# Shaping a nanobody against a Vibrionaceae valyl-tRNA synthetase

A helical valine sits at the centre of this site, ringed by hydrophobic side chains from the binder. The target is a Vibrionaceae valyl-tRNA synthetase, possibly just one domain of it, and the binder is a 124-residue nanobody. Nothing here comes from a binding measurement; every structure and outcome is predicted.

Target sequence: MNKVKMAIVAGSLMLATGHAYAVSDSAKIGANAGAMIYCYEHVASPSQHAKYKLLKLNTYDEYKKLPDGARAKALVVKKAAEDGDYLGDRLDKGRCDSLRKMLYIKYN

Starting nanobody: QVQLQESGGGLVQPGGSLRLSCAASGFTIRKAFMSWVRQAPGEGREWVSGIVPSDDTTDYADSVKGRFTIARDNVKNTLYLLMDSLKSDDTAVYYCAKITFLSRFGNLFLEFSWGQGTQVTVSS

This is the structural model for those sequences.
């Protein structure tokens, strides 16, 4: 057995031996990049395409600038969000709309 | 039961090349987030490269970009690290890692399963 695990649960701190890590704010940058991909491909109306395309570029640029350790973890959450799992929440039209509006403010 | 066994390490001169292998059992490598990490003597573990589940999207630490290539063979259920233009700074124990993404109650956890490691020594 070559596995060591550590897990942290919301609302309480439960430590186990191992290499489990809580996701940082920098890793959430990856989730945003993945979410803009998912929302553009699966949710966007034709009138929203230009805004989502711009936000895809902005979020990706921010993700790409992360240092190695942070980017390694961000890649994991980015892939999850590309598949519709945004930090544990399923992406739908409502969440995509909320994220799009929030990220538009962030970059403008 | 997840098992990872690295091999292919050794002693090599600067500028040389090596191919590391990681044989996986107990899970399907195509469906897992896989990475290589390394640990030099007296230092913490450093991420080297990762490959996402199902497609060939990869990423690399800045220090190895252009020199190292991560790849997997889904038929052999094996992860590879092709290392070219090796430098003395690449001397380390290299570990194959399976990363499991868990999300619960708005919190995210990354669990790592490690192999036993293979020694790479770059020495003139």
């Amino acid at each position: 057995m070559n596995k060591v695990k550590m897990a942290i649960v919301a609302g309480s701190l439960m430590l186990a031996t191992g290499h489990a890590y809580a996701v940082s704010d920098s890793a959430k940058i990856g989730a945003n990049a993945g979410a803009m991909i998912y929302c553009y491909e699966h949710v966007a109306s034709p009138s929203q395409h230009a805004k989502y395309k711009l936000l895809k570029l902005n979020t990706y640029d921010e993700y790409k600038k992360l240092p190695d350790g942070a980017r390694a973890k961000a890649l994991v959450v980015k892939k999850a969000a590309e598949d519709g799992d945004y930090l544990g929440d399923r992406l739908d039209k409502g969440r995509c709309d909320s994220l799009r509006k929030m990220l538009y403010i962030k970059y403008n | 039961q997840v098992q990872l066994q690295e091999s292919g390490g050794g002693l090599v001169q600067p500028g040389g090349s090596l191919r590391l292998s990681c044989a996986a059992s107990g899970f399907t490598i195509r469906k897992a987030f896989m990475s290589w990490v390394r640990q030099a003597p007296g230092e913490g573990r450093e991420w080297v490269s990762g490959i996402v589940p199902s497609d060939d999207t990869t990423d690399y630490a800045d220090s190895v970009k252009g020199r190292f290539t991560i790849a997997r063979d889904n038929v052999k259920n094996t992860l590879y690290l092709l290392m070219d233009s090796l430098k003395s700074d690449d001397t380390a124990v290299y570990y194959c890692a399976k990363i499991t993404f868990l999300s619960r109650f708005g919190n995210l956890f990354l669990e790592f399963s490690w192999g036993q490691g293979t020694q790479v020594t770059v020495s003139s």

Numbering runs sequentially along each chain and follows no antibody scheme. That valine is the target's V76, touched by the binder's F33 in CDR1 and I99, F101 and L110 in CDR3. CDR2 and the nearby framework meet a charged patch that includes target D68, R71 and K79, while the CDR3 backbone pairs with target Y21 and V23. Each step modifies the template, meaning the best design so far, and is judged against it.

## The hydrophobic centre and its surroundings

Step 1 is F33→V, changing the CDR1 ring that rests on target V76. The variant is predicted to bind far worse, and no reliable pose emerges. Valine is probably too short to cover the same surface.

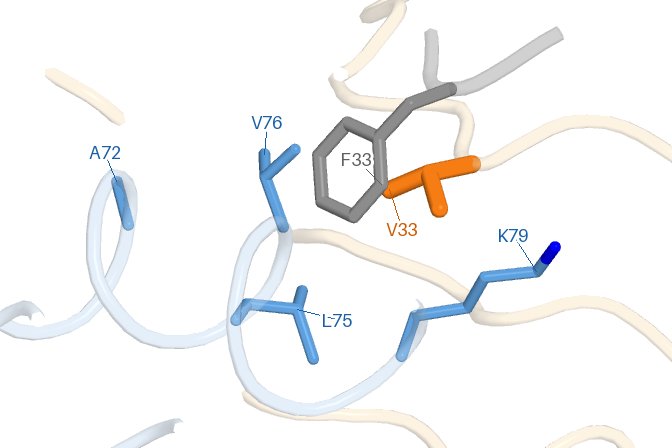
F33→V, with the old side chain gray, the new one orange and target A72, L75, V76 and K79 blue. Here and below, any dashes link polar atoms that lie close in one sampled model; the text goes by what most predictions agree on, which may be fewer bonds.

Step 2 combines D59→Y/F101→I. In CDR2, D59 hydrogen-bonds to target Y63 and forms a salt bridge with R71, while F101 covers target V76, V77 and A80. The pair comes out far behind in the prediction, without a trustworthy placement. Lost charge pairing, altered packing or both could be responsible.

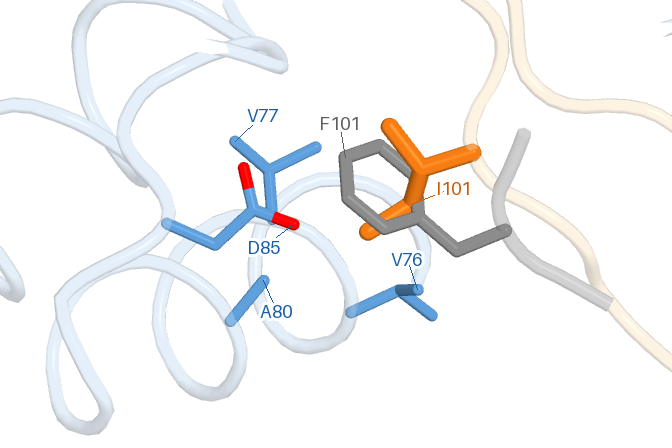
F101→I beside target V76, V77, A80 and D85.

Step 3 makes L110→V. This CDR3 leucine lies against target K73 and V76, and its backbone bonds to that of target Y21. The result is far inferior by the score and cannot be docked with confidence. A shorter side chain that branches next to the backbone may fail to reach the helix.

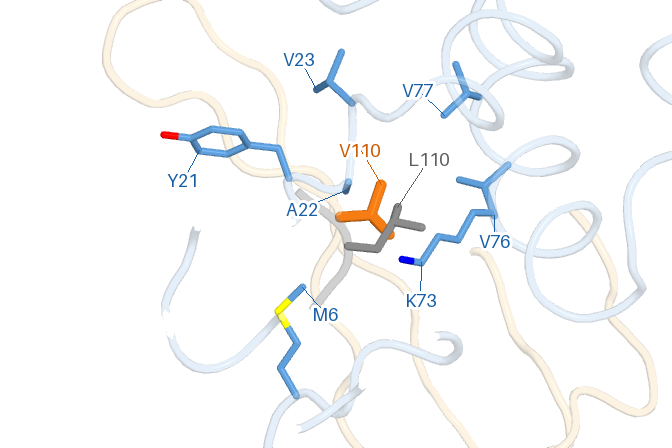
L110→V among target Y21, V23, K73 and V76.

Step 4, F109→L, alters a CDR3 residue that only grazes target Y21. Predicted binding is far worse, and the pose is uncertain. So faint a contact does not explain the loss, though a flat ring here might help shape the loop.

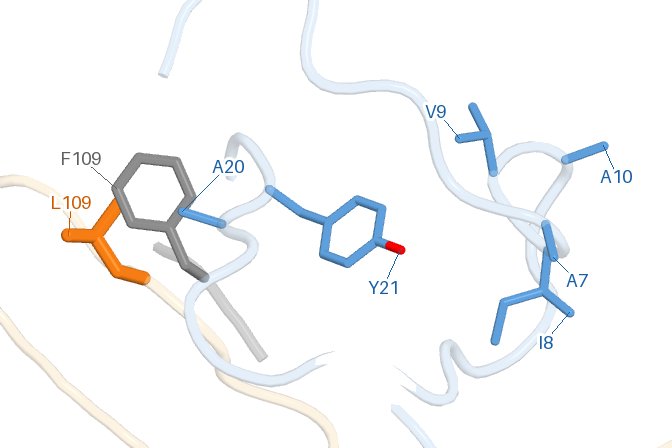
F109→L near target A7, I8, A20 and Y21.

Step 5 pairs S103→R/L110→I in CDR3. S103 has no lasting target contact, whereas L110 leans on target K73 and V76. The variant comes out behind in the prediction, with no dependable pose. Isoleucine branches early, as valine does, but its effect cannot be separated from the arginine's.

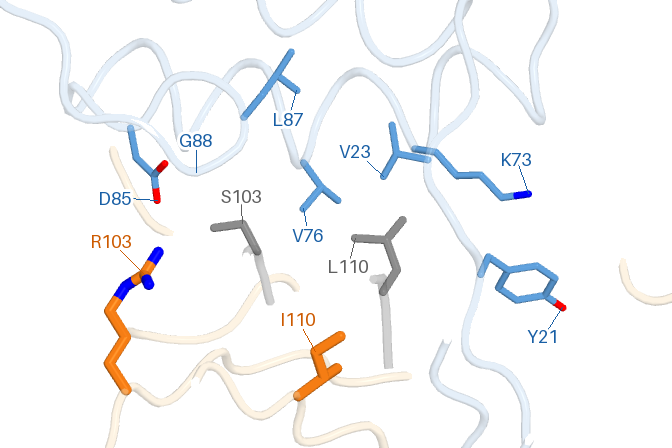
S103→R/L110→I laid onto the template's pose, with target Y21, K73, V76, D85 and L87.

Step 6 is F33→M/L108→V. F33 touches target V76; L108, in CDR3, touches target V23 and L87 and shares a backbone hydrogen bond with V23. This design is inferior by the score, and its placement is unresolved. Both changes stay hydrophobic, which suggests that shape matters at one or both positions.

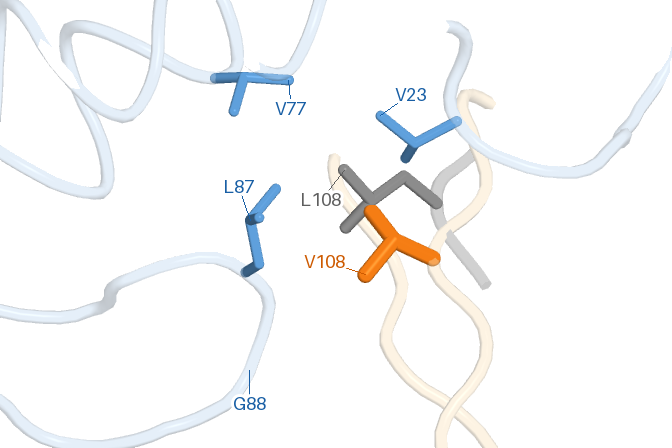
L108→V beside target V23, V77, L87 and G88.

Step 7 makes S103→G, at the serine with no steady partner on the target. It is predicted to bind far worse and yields no convincing pose. Contacts offer no explanation, although glycine could make CDR3 too flexible. The starting design is still the template.

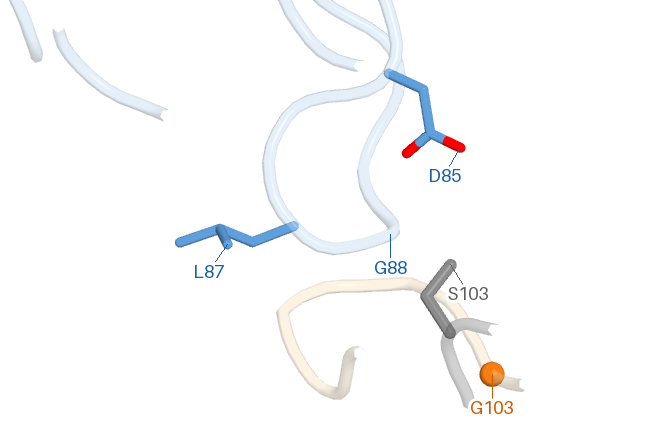
S103→G laid onto the template's pose, near target D85, L87 and G88.

Step 8 is F101→L, replacing the ring that spans target V76, V77 and A80. It comes out ahead in the prediction and becomes the template. L101 settles on target V77, and the binder's F109 gains contact with target A20. A smaller side chain may let the loop seat more comfortably.

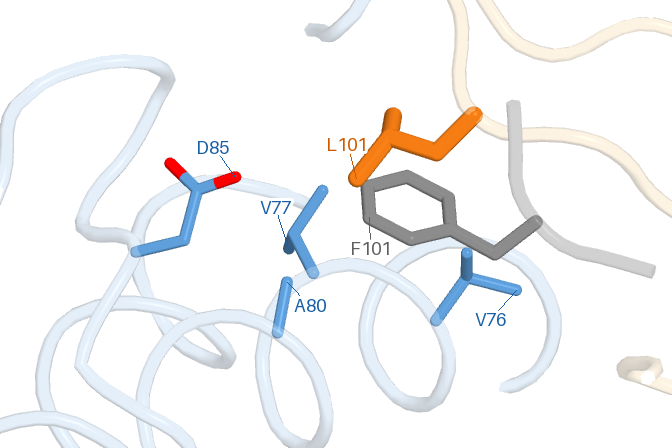
F101→L against target V76, V77, A80 and D85.

## CDR3 along the target's N-terminal stretch

Step 9 brings V52→W/E111→Y. In CDR2, V52 rests on target L75 and K79; in CDR3, E111 merely brushes target H19 and A20. The combination is predicted to bind worse.

W52 keeps the same partners and Y111 spreads over target V9, G18, H19 and A20. The pose shifts, bringing binder F112 onto target K73 and easing some like-charge contacts, but D59 loses its hydrogen bond to target Y63. The added bulk of either change may push CDR2 out of position.

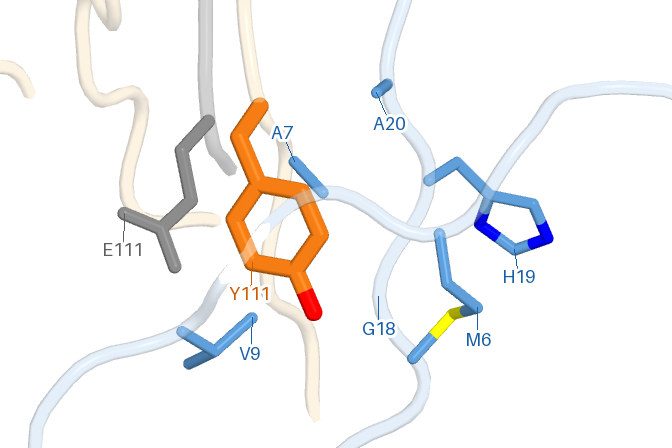
E111→Y beside target V9, G18, H19 and A20.

Step 10 tries F109→H, where the phenylalanine now lies on target A20. The two designs are about level by the score, so the template stays. In a shifted pose, H109 meets target A7 and L108 stops packing against target V23. Histidine may preserve a role for a flat ring that leucine cannot fill.

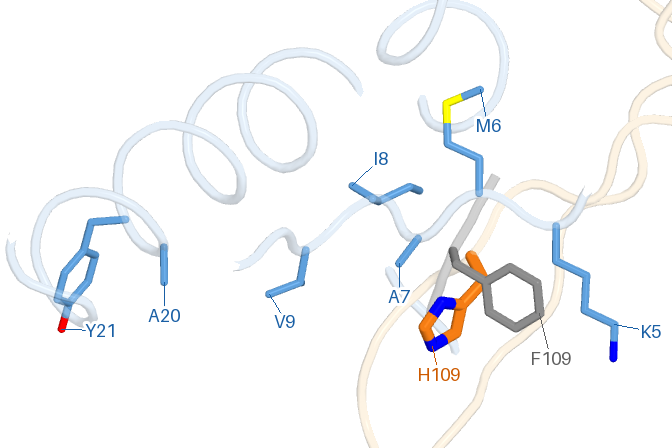
F109→H near target A7, A20 and Y21.

Step 11 is L101→F/N107→E. L101 sits on target V77, and N107 in CDR3 just reaches target K5. The variant falls behind in the prediction. F101 only skims target V77, D85, L87 and G88, E107 finds no stable partner, and F109 leaves target A20. This fits a preference for leucine at 101, though the glutamate may contribute.

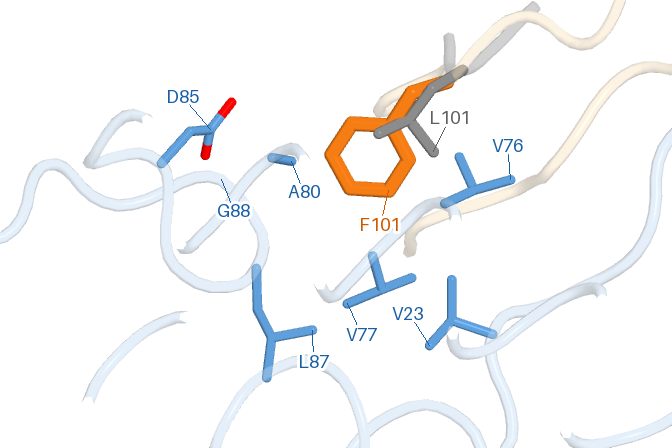
L101→F with target V77, D85, L87 and G88.

Step 12 makes L110→W, at the leucine touching target K73 and V76 and backbone-bonded to Y21. By the score it is far inferior. Tryptophan keeps those contacts and adds packing on target Y21, V23 and V77, yet the binder moves and D59 again loses target Y63. The large ring probably wedges the surfaces into a poorer overall fit.

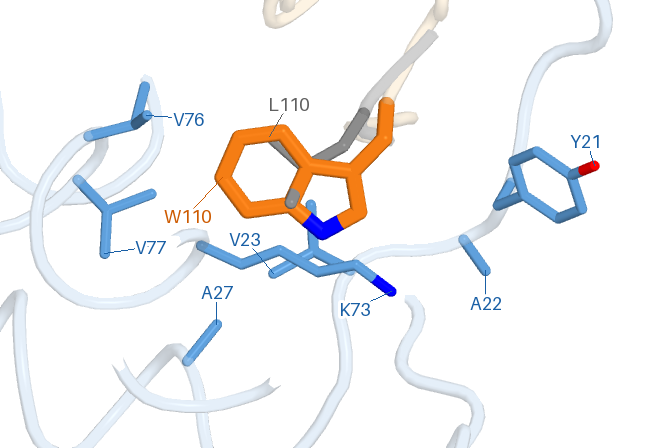
L110→W among target Y21, V23, K73, V76 and V77.

Step 13, F112→Y, adds a hydroxyl to a CDR3 residue that lies against target Y21 and pairs with the backbone of H19. It is predicted to bind better and joins L101 in the template. Y112 keeps the same contacts, while framework E46 is no longer close to the like-charged target D68. Reduced repulsion might help, but no new contact accounts for the gain.

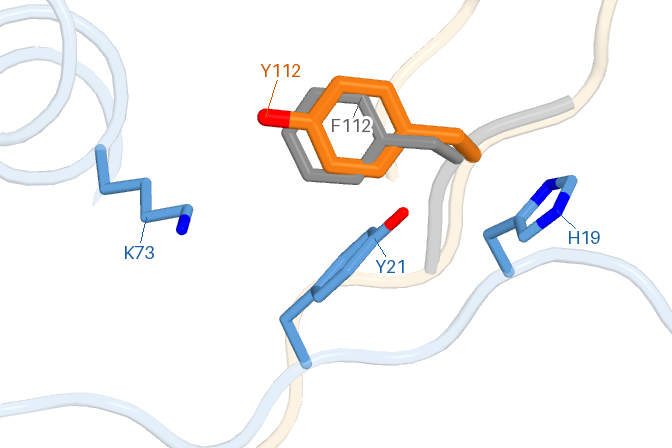
F112→Y beside target H19, Y21 and K73.

Step 14 combines F105→R/F109→H in CDR3. F105 has no consistent target contact, and F109 at this point covers target A20, Y21 and A22. The pair comes out ahead in the prediction, and both changes are carried forward.

Neither new residue holds a steady contact. The pose shifts, E46 returns near target D68, and binder L108, L110 and Y112 lose their backbone bonds to target V23, Y21 and H19, respectively. The contacts do not explain the improvement; perhaps a more polar loop suits a solvent-facing position. F109→H alone is neutral on an earlier template, but F105→R is not tested alone, so the credit belongs to the pair.

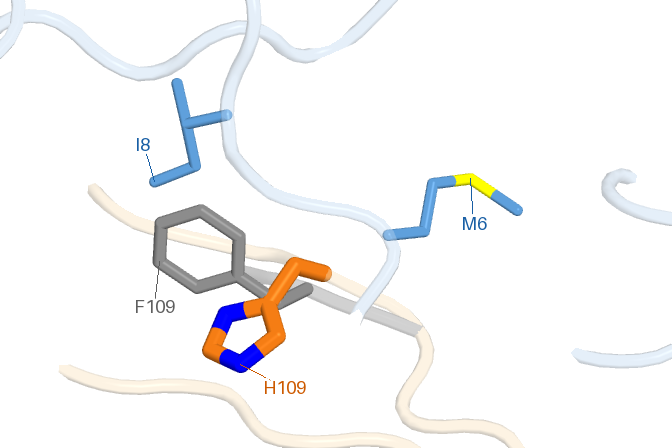
F109→H, with the old binder laid onto the new pose, near target M6 and I8.

## The helical face, from charged patch to central valine

Step 15 is D59→W. The aspartate now forms salt bridges with target K64 and R71 alongside its hydrogen bond to Y63. The variant is predicted to bind far worse, with no credible pose. A small acid probably suits this basic patch in a way that a bulky neutral ring cannot, consistent with the tyrosine in step 2.

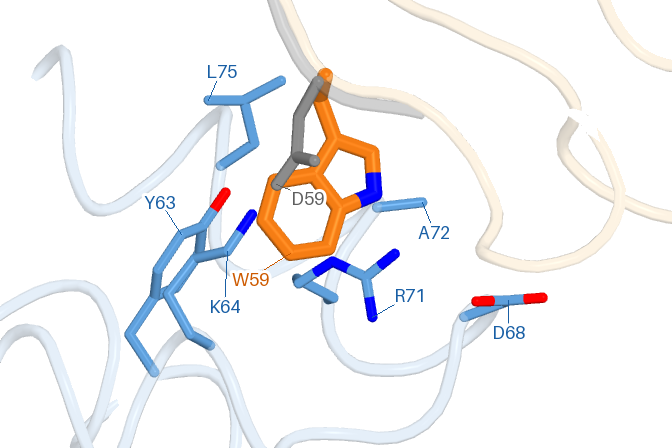
D59→W laid onto the template's pose, with target Y63, K64, D68 and R71.

Step 16 makes L110→F, where leucine still contacts target K73 and V76. The prediction is essentially a tie, and leucine stays. F110 keeps both partners, and a shift in pose brings L101 onto target V77. The site seems to have room for a phenyl ring, whereas valine and tryptophan, tried on earlier templates, appear too short and too large.

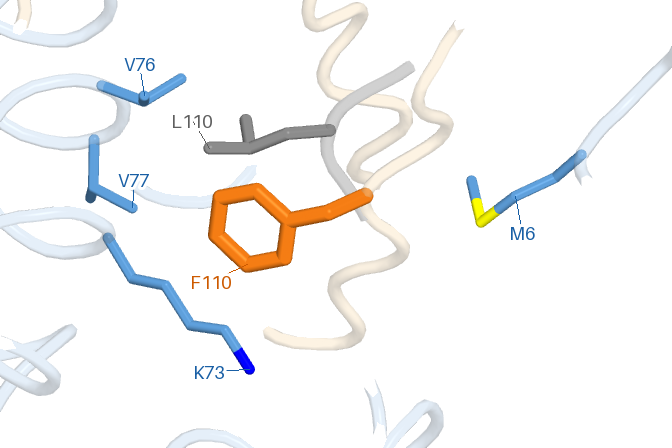
L110→F against target K73, V76 and V77.

## The CDR3 rim

Step 17 is Y112→F, removing the hydroxyl from a tyrosine that now only grazes target K73. This variant is inferior by the score. F112 has no persistent contact, the pose moves, and D59 loses its salt bridge to target K64. Tyrosine is thus preferred in two backgrounds, possibly through an indirect effect on how the binder sits.

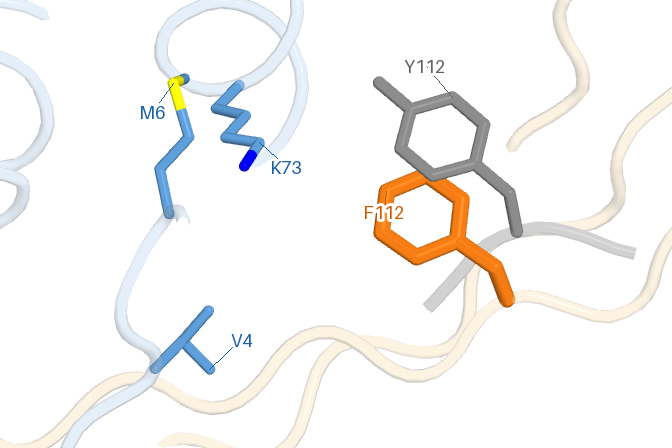
Y112→F near target V4, M6 and K73.

Step 18 tries N107→G, at an asparagine with no regular target partner. Predicted binding is about unchanged, and the template is kept. The pose adjusts so that G107 pairs with the backbone of target Y21 and binder R104 rests on that tyrosine. Greater loop flexibility may offset these additions.

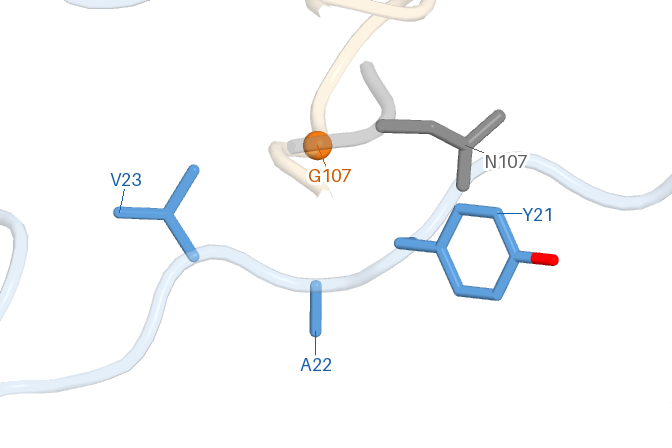
N107→G, with the old binder laid onto the new pose, beside target Y21, A22 and V23.

Step 19 changes the same unengaged asparagine, N107→T. It comes out roughly even in the prediction and is not adopted. With the pose shifted, T107 lightly touches target V23 and binder S103 hydrogen-bonds to the backbone of target G88. These peripheral contacts appear to add little.

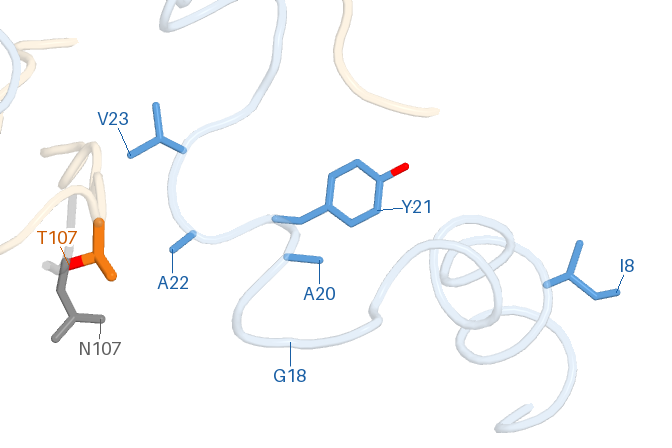
N107→T near target A20, Y21, A22 and V23.

## What this target wants from a binder

The best design is the template from step 14, carrying F101→L/F105→R/F109→H/F112→Y. It is predicted to bind far better than the start, and its interface is modelled with confidence.

Final nanobody: QVQLQESGGGLVQPGGSLRLSCAASGFTIRKAFMSWVRQAPGEGREWVSGIVPSDDTTDYADSVKGRFTIARDNVKNTLYLLMDSLKSDDTAVYYCAKITLLSRRGNLHLEYSWGQGTQVTVSS

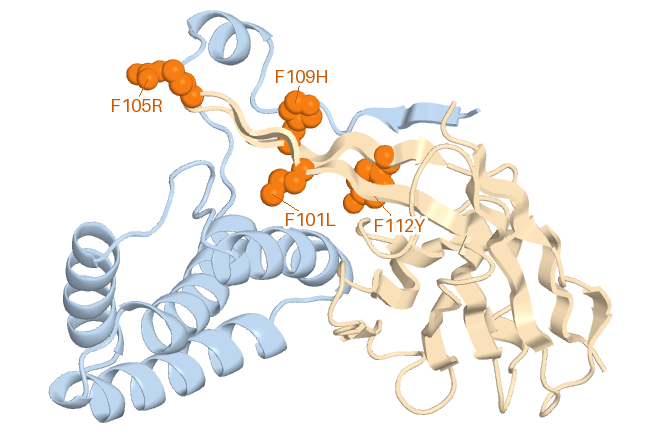
The final complex, with the target pale blue, the binder pale orange and side chains that differ from the start as orange spheres.

The predictions favor a fitted hydrophobic cluster around target V76, built from binder F33, I99, L101 and L110. Among the residues tried, they prefer phenylalanine at 33, leucine at 101, and leucine or phenylalanine at 110. Alongside, binder W47 covers target D68 and A72, V52 covers L75, and both V52 and P53 lie against target K79.

They also favor a small acid at binder position 59, facing target Y63, K64 and R71. Binder D55 and D62 add salt bridges to target K79 and R71, though neither is varied here. Within CDR3, the preferred residues include serine at 103, tyrosine at 112 and the R105/H109 pair, even though they make little direct contact.

The changes to avoid, by these predictions, are valine at 33 or 110, tryptophan at 59 or 110, glycine at 103 and leucine at 109. Extra contact with the target's N-terminal stretch brings no reliable predicted gain, so the priority is to preserve the fit around its V76 and the charge pairing beside it.